# Nanobody design against a bacterial SprT-like family protein

The target is a bacterial SprT-like family protein.

Target sequence: MSREDAAARRLYAWEDRVVAPRDTSLVPFAQLQALVDHVWAAEGLRFPPRVRPLPRQARRTVARATRLAIEAPPELPSWVLLHELAHAMTSTAEGESAGHGPAFVGLYLGLLVRHARMPEAELVASLRTAGIDIDLAARPAFLG

Starting nanobody, numbered sequentially along the chain: EVQLVESGGGLVQAGGSLRLSCVASGITVNTPLMAWYRQPPGNERDWVATILNGFSLLADSVKGRFTVSRDNAKNTLYLQMNSLEPEDTATYYCWDSKNKIWGQGTLVTVSS

Folding the sequences together gives this model.
């Protein structure tokens, strides 16, 4: 099992326990691009990823992201969109990715606090209790 | 049981303004996303505006002209429509994301 796979599973378990119960917003597909644009601009970033439909063959995928695109189902919890935005922020147009490592977690935490209004101290404490490393100084990959 | 009732529609000349209201009744403790949609005659419902987590999102076609807001004490969602154009003619619907319910709609007609 790769380090990336183990990190992903640990993060998903934490999300199910801590994040999902705090945000029950379901965002229809038609609104997703506007939400992406809002969050990206609020983070001081230009050239947001483009939202497009998730392929039907992506059976085990809730949503996915590259620096350039977010593929989403017909509706998506808002916190899941923030998760995918953190992937876009930690990816480059060339396809490099931070996976679910500390840089991803650091940026994701910030998005949850600022855009889902989640309590930072509780999120940090629960992440640490779950053994998930956080890079609080992480910056988007494409900014250097 | 949760119900949404829109009001405030009517006939208005191009360039005019209207304020739509959507009053929610029943228990909606966790309704963090509410939206306005509109259905032009003979067309599908199109998304207009959303309130989510205390901020608003607007469709490109209405940015700068429409504003969405919510008064939680009155269980009411508002759509302020300014600089109305004939293309804004539609039945406007309030929508609740959590319960997946629609109001009955309020007709807005914008004359040229």

Every structure and every effect on binding described here is a computational prediction, and none has been measured.

## CDR1 and the turn of CDR2

The first variant is V29→S + G54→D. The binder's V29, in CDR1, makes no lasting contact with the target, and G54, in CDR2, just grazes the target's loop residue R117. Predicted engagement of the target wanes sharply. No reliable pose emerges, so there are no new contacts to explain the loss, and the starting design remains the running best.

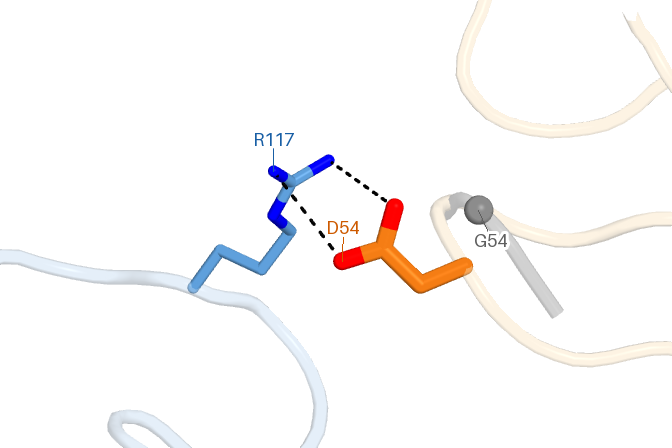
G54→D beside the target's R117, with the old side chain in gray, the new one in orange and target residues in blue. Dashes in these pictures mark polar contacts in a single prediction; the text counts only contacts that most of the models share.

N30→M + G54→D pairs the same change near R117 with one at CDR1's N30, which has no stable target contact. In comparison to the running best, this binder shows a large predicted loss of affinity. Again the complex cannot be placed with confidence. G54→D is common to both variants, but neither tests it alone.

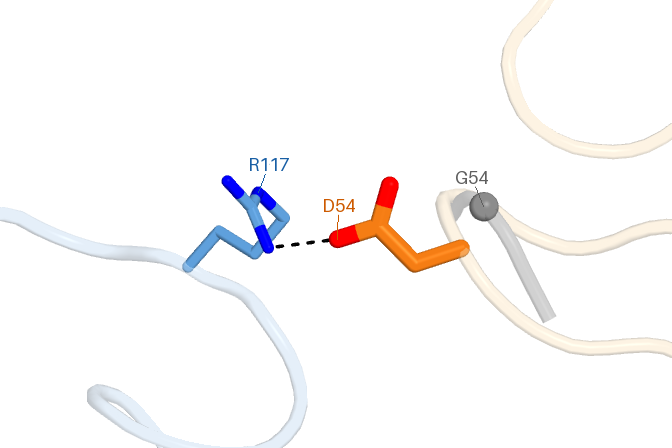
G54→D and the target's R117.

V29→S + F55→I changes the non-contacting V29 along with CDR2's F55, which lies against the target's helix residues L35 and H38. If these changes are made, the binder is predicted to bind better, and the variant becomes the running best. S29 stays clear of the target. I55 keeps the contact with H38 but not L35, and the binder's N53 gives up its hydrogen bond to the backbone of the target's H115. A compact, branched side chain may suit the helix better than a ring, though the contacts alone do not explain the gain.

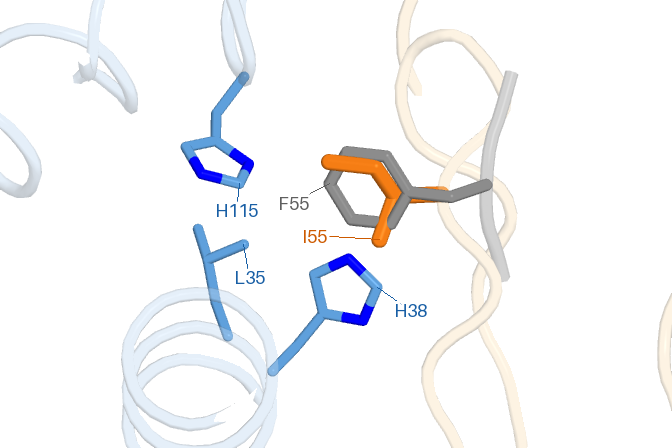
F55→I with the target's L35, H38 and H115.

## CDR2 along the target helix

L57→E + L58→W alters neighboring CDR2 residues. L57 rests across the target's A34, L35 and H38, while L58 only brushes A34. Modelled engagement falls steeply, and no dependable pose is found. Glutamate would put a charge on a largely nonpolar patch, a plausible cost, although the bulk of tryptophan could also matter.

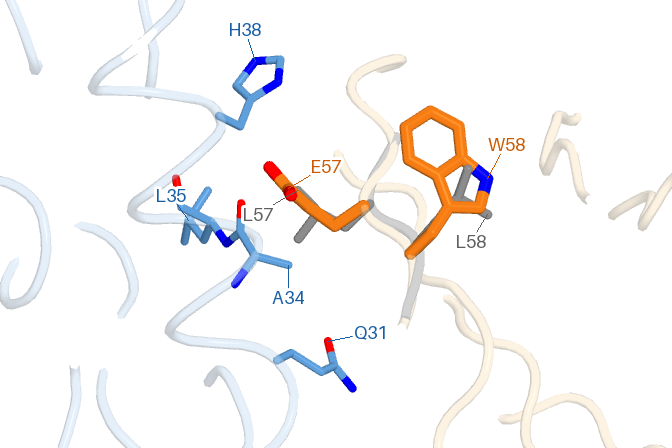
L57→E + L58→W laid onto the earlier design's pose, with the target's Q31, A34, L35 and H38.

In N53→K + K100→W, the binder's N53 starts with a backbone hydrogen bond to the target's R117, and CDR3's K100 lightly touches the target's L26 and E75. Against the running best, the variant shows a large drop in computed affinity. Its placement is uncertain. A lysine near R117 could be repelled, but there is no structure to confirm this.

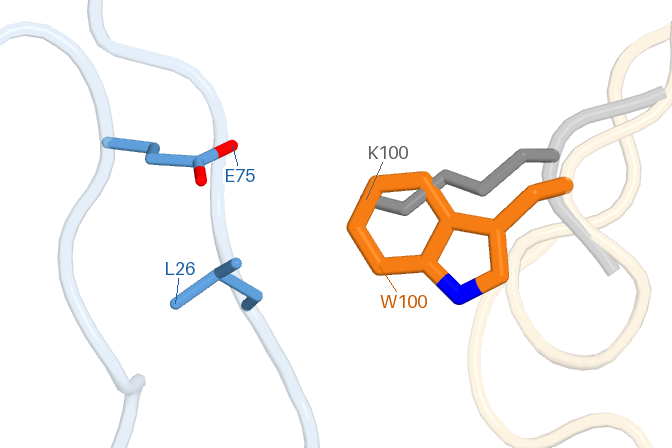
K100→W laid onto the earlier design's pose, with the target's L26 and E75.

L57→M + L58→E returns to the leucine covering the target's A34, L35 and H38, and to its neighbor at the edge of A34. With these changes, the binder is expected to bind much worse. M57 still meets A34 and L35 but no longer H38, and E58 makes no lasting contact. Methionine preserves the nonpolar character, so the shape of leucine may matter too, unless the added charge at 58 is responsible.

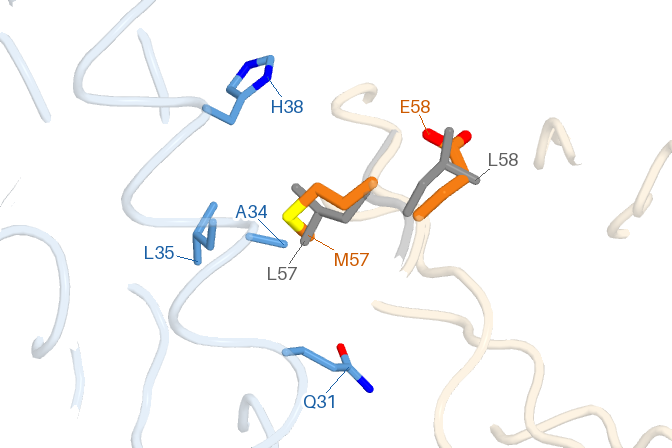
L57→M + L58→E with the target's Q31, A34, L35 and H38.

T50→S + L57→K involves CDR2's T50, which both hydrogen-bonds to and leans on the target's Q31, as well as L57 on the helix. Predicted engagement weakens greatly, and the variant has no trustworthy pose. Serine keeps the hydroxyl but lacks the methyl group, and lysine brings charge to the A34 and L35 surface. Either could disturb the fit.

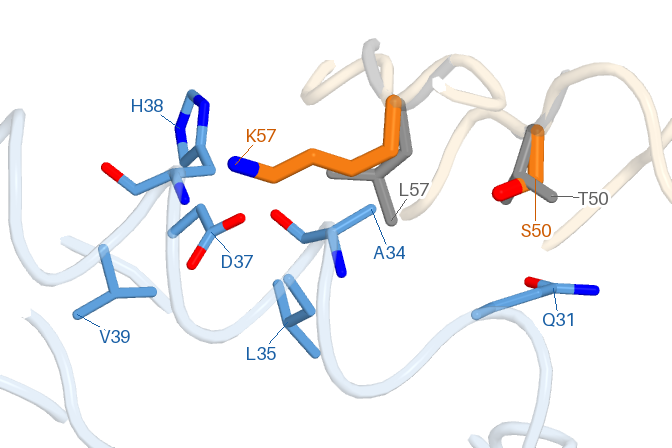
T50→S + L57→K laid onto the earlier design's pose, with the target's Q31, A34, L35, D37, H38 and V39.

T50→V + I55→F replaces the same partner of the target's Q31 and restores the original ring where I55 contacts the target's H38. Relative to the running best, the predicted loss of affinity is large. The binding pose is unresolved. Phenylalanine at 55 is compatible with a pose in the starting design, so suspicion leans toward valine, which matches threonine's shape but cannot hydrogen-bond through its side chain.

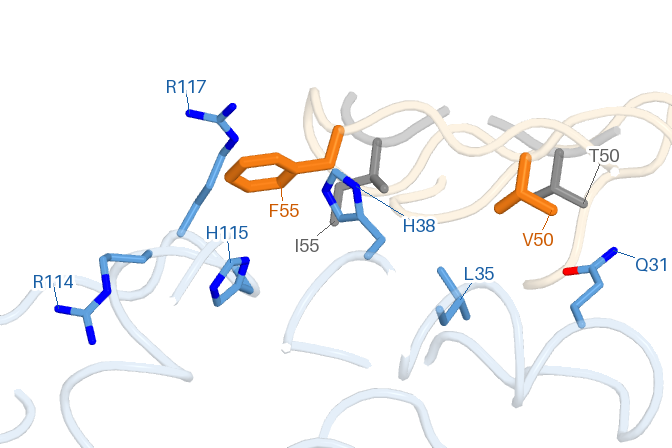
T50→V + I55→F with the target's Q31, L35, H38, R114, H115 and R117.

L52→R + L57→R changes the CDR2 leucines that share the target's L35, with L57 also reaching A34 and H38. If both changes are made, the binder is predicted to bind far worse. No convincing pose results. Long, charged side chains are probably hard to accommodate around a nonpolar residue like L35.

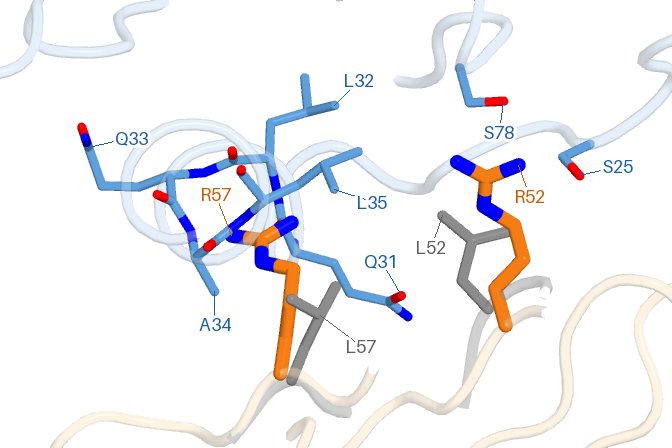
L52→R + L57→R laid onto the earlier design's pose, with the target's S25, Q31, L32, Q33, A34, L35, S78 and H115.

## The rim at S25, H38 and R117

P32→H + T50→L alters CDR1's P32, which sits against the target's loop residue S25, and T50 at the target's Q31. Computed engagement declines steeply. H32 keeps the S25 contact, and the binder's T31, H32 and L33 form backbone hydrogen bonds to S25, while N53 meets the target's A116. L50 touches Q31 without hydrogen-bonding to it. In the framework, Y37 also loses its bond to Q31, and W47 leaves the target's A34. New bonds at the rim apparently do not make up for those lost at Q31.

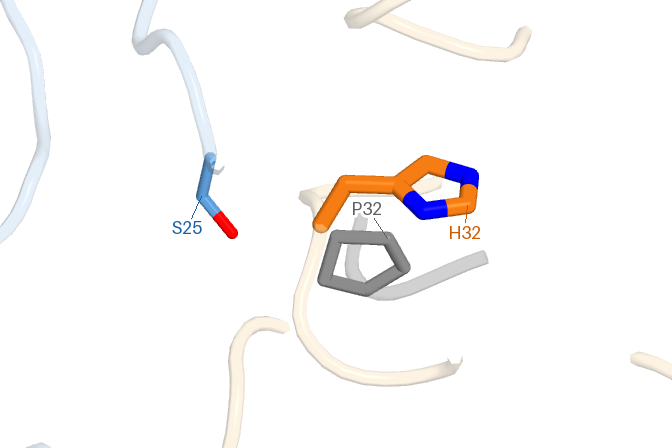
P32→H beside the target's S25.

P32→N + I55→H puts polar residues where the binder's P32 meets the target's S25 and I55 meets H38. Compared with the running best, this binder shows a large loss of modelled affinity. N32 hydrogen-bonds to the target's D23, H55 both contacts and hydrogen-bonds to H38, and CDR3's S97 bonds to the backbone of the target's L26. These contacts do not explain the result, though losing proline's rigidity or isoleucine's nonpolar surface might.

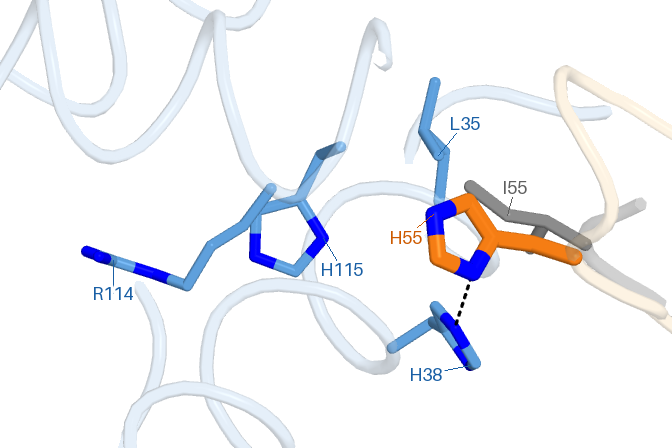
I55→H with the target's L35, H38, R114 and H115.

G54→D + L58→A changes CDR2 residues that only skim the target, G54 at R117 and L58 at A34. With this pair, the binder is expected to bind better, and it becomes the running best. D54 and A58 still make only glancing contact, but I55 now reaches the target's L35, while P32 comes away from S25. A slight resettling of CDR2 on the helix may be the benefit. G54→D appears in the first two variants as well, so its effect seems to depend on the residues around it.

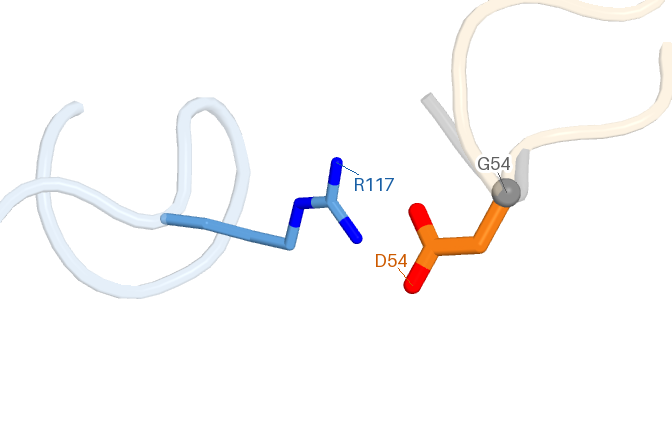
G54→D next to the target's R117.

## Around Q31 and the neighboring helix face

A35→F + L57→F enlarges the binder's A35, a CDR1 residue that grazes the target's Q31, and L57, which spans the target's A34, L35 and H38. Predicted engagement wanes markedly. F35 lies against the target's P28 and Q31, and F57 keeps leucine's partners. The binder's W47 gains a hydrogen bond to Q31, I55 reaches H115, and S97 meets P28. However, W47 separates from the target's A30, T50 no longer presses against Q31, and L52 leaves L35. The rings may be wedging the original contacts apart.

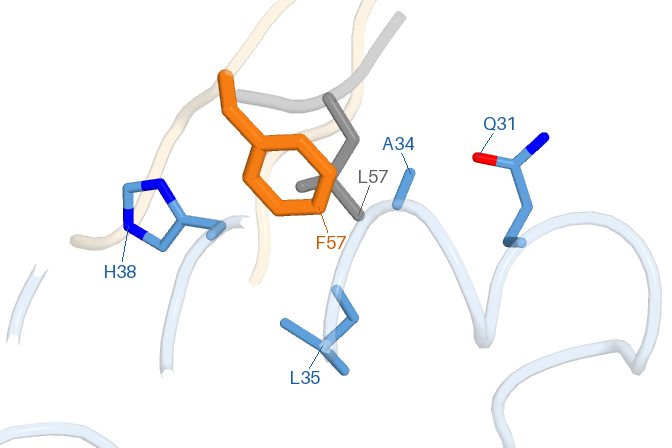
L57→F with the target's Q31, A34, L35 and H38.

L57→A + S97→T shortens that same leucine on the helix and alters CDR3's S97, which brushes the target's L26. Next to the running best, the variant shows a large loss of predicted affinity. The pose shifts, with A57 touching A34 and L35 but not H38, and T97 grazing S25. The binder's L52 moves from the target's L35 to S78, and N53 meets A116 and bonds to the H115 backbone. W47 loses A30, and T50 loses its close fit to Q31. Alanine may be too small to hold CDR2 in register.

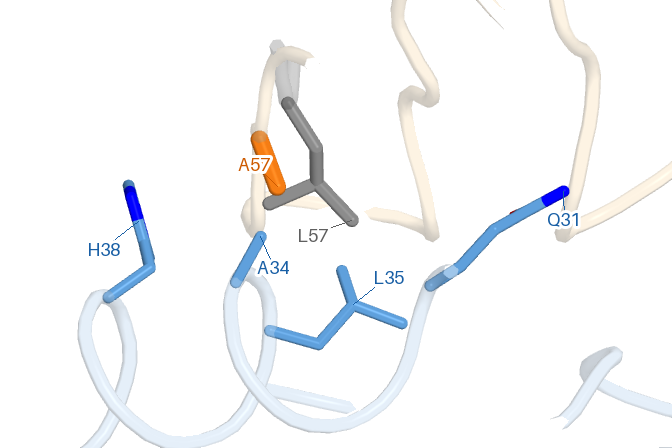
L57→A with the target's Q31, A34, L35 and H38.

A35→S + K100→D changes the binder's A35, at the edge of the target's Q31, and K100, which in the running best forms a salt bridge with the target's E75. If these changes are made, the binder is predicted to bind better, and the variant is carried forward. S35 hydrogen-bonds to Q31, and D54 settles against the target's R117. D100 has no stable contact, and W47 loses A30. A small hydroxyl that complements the Q31 amide is a likely contributor, though the changes are not tested separately. The E75 salt bridge appears dispensable.

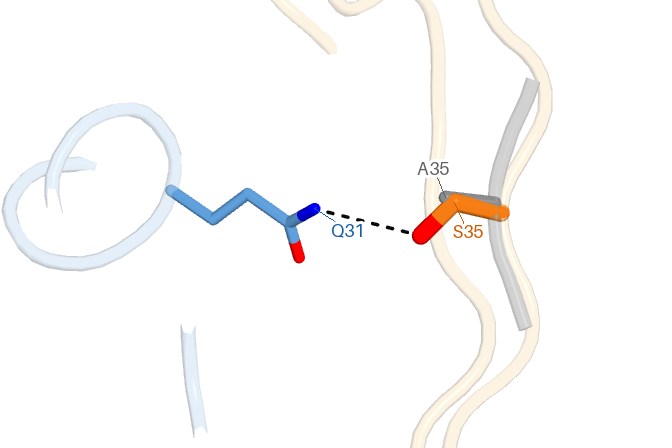
A35→S beside the target's Q31.

S35→L + D54→G replaces the serine that hydrogen-bonds to the target's Q31 and the aspartate that now lies against R117 and forms a salt bridge with it. Modelled engagement drops sharply, leaving no reliable pose. Neither polar interaction is possible with the new residues. Earlier designs hold a pose with glycine at 54, so crowding of Q31 by leucine may be the greater problem.

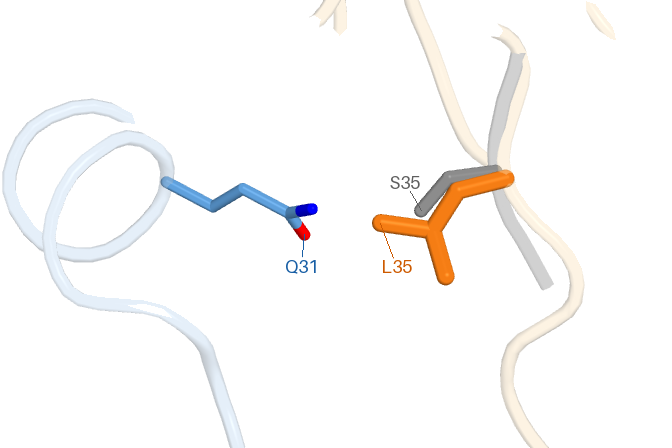
S35→L laid onto the earlier design's pose, with the target's Q31.

L33→I + L57→S alters CDR1's L33, which rests on the target's strand residue V27, and L57 on the helix. In comparison to the running best, computed affinity is far lower. The complex has no well-defined pose. Serine would leave much of the nonpolar helix patch uncovered, and isoleucine's branching might also fit V27 less well.

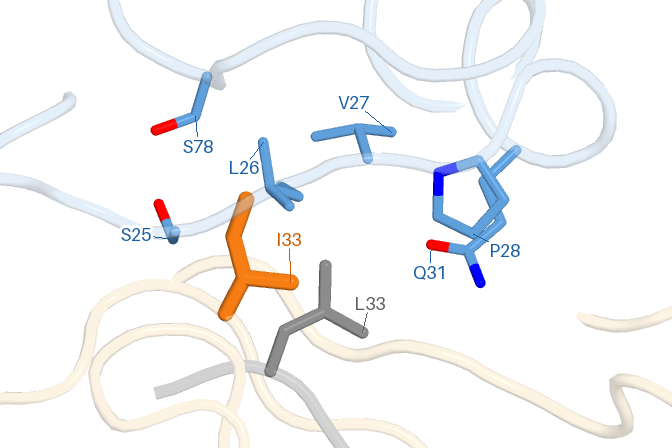
L33→I with the target's S25, L26, V27, P28, Q31 and S78.

I55→W + L57→F places aromatic rings at binder positions that both contact the target's L35 and H38, with L57 also covering A34. With these changes, the binder is expected to bind much worse. W55 lies against L35 and H115, and F57 against A34 and L35. Neither keeps H38, and the binder's L52 loses L35. The larger side chains probably disrupt the way these CDR2 residues fit together on the helix.

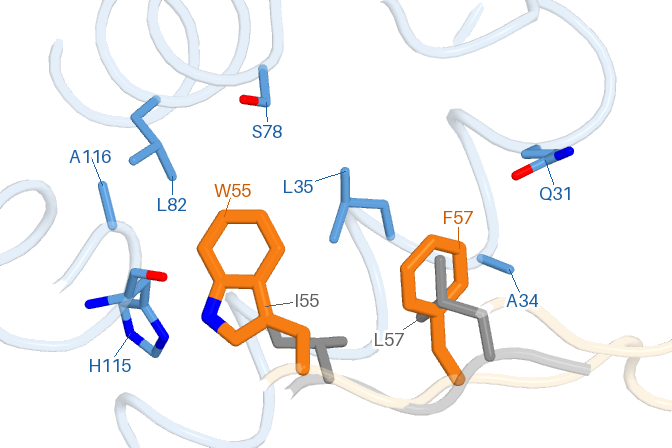
I55→W + L57→F with the target's Q31, A34, L35, S78, L82, H115 and A116.

## What this target wants

The best design overall carries V29→S + A35→S + G54→D + F55→I + L58→A + K100→D. It is predicted to bind far better than the starting nanobody, and its interface is modelled with confidence.

Final sequence: EVQLVESGGGLVQAGGSLRLSCVASGITSNTPLMSWYRQPPGNERDWVATILNDISLAADSVKGRFTVSRDNAKNTLYLQMNSLEPEDTATYYCWDSKNDIWGQGTLVTVSS

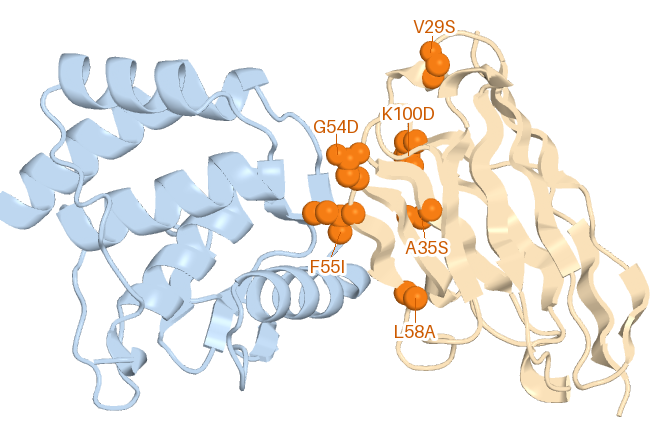
The whole final complex, with the target in pale blue, the binder in pale orange and side chains that differ from the start as orange spheres.

The predictions favor a close-fitting polar surround for the target's Q31. The binder's S35, Y37 and T50 hydrogen-bond to it, while W47 lies across Q31 and A34. Position 35 does best small, preferably with a hydroxyl, and position 50 as threonine.

On the target's A34, L35 and H38, the predictions favor medium-sized aliphatic side chains: L52, I55 and L57. Every variant that replaces L57 fares much worse, whether the new residue is charged, small, aromatic or methionine. Each also carries a second change, so the evidence lies in the pattern more than in any single result.

Along the target's strand, the binder's L33 covers V27 and W95 covers P28, although W95 is never varied. At the rim, D54 pairs with the target's R117, but it accompanies a gain only in a design that also has I55 and A58. The predictions do not require a salt bridge to the target's E75. They argue against charge on the nonpolar helix patch, against bulky residues at binder positions 35, 55 and 57, and against trading contacts at the target's Q31 and L35 for extra hydrogen bonds at the rim.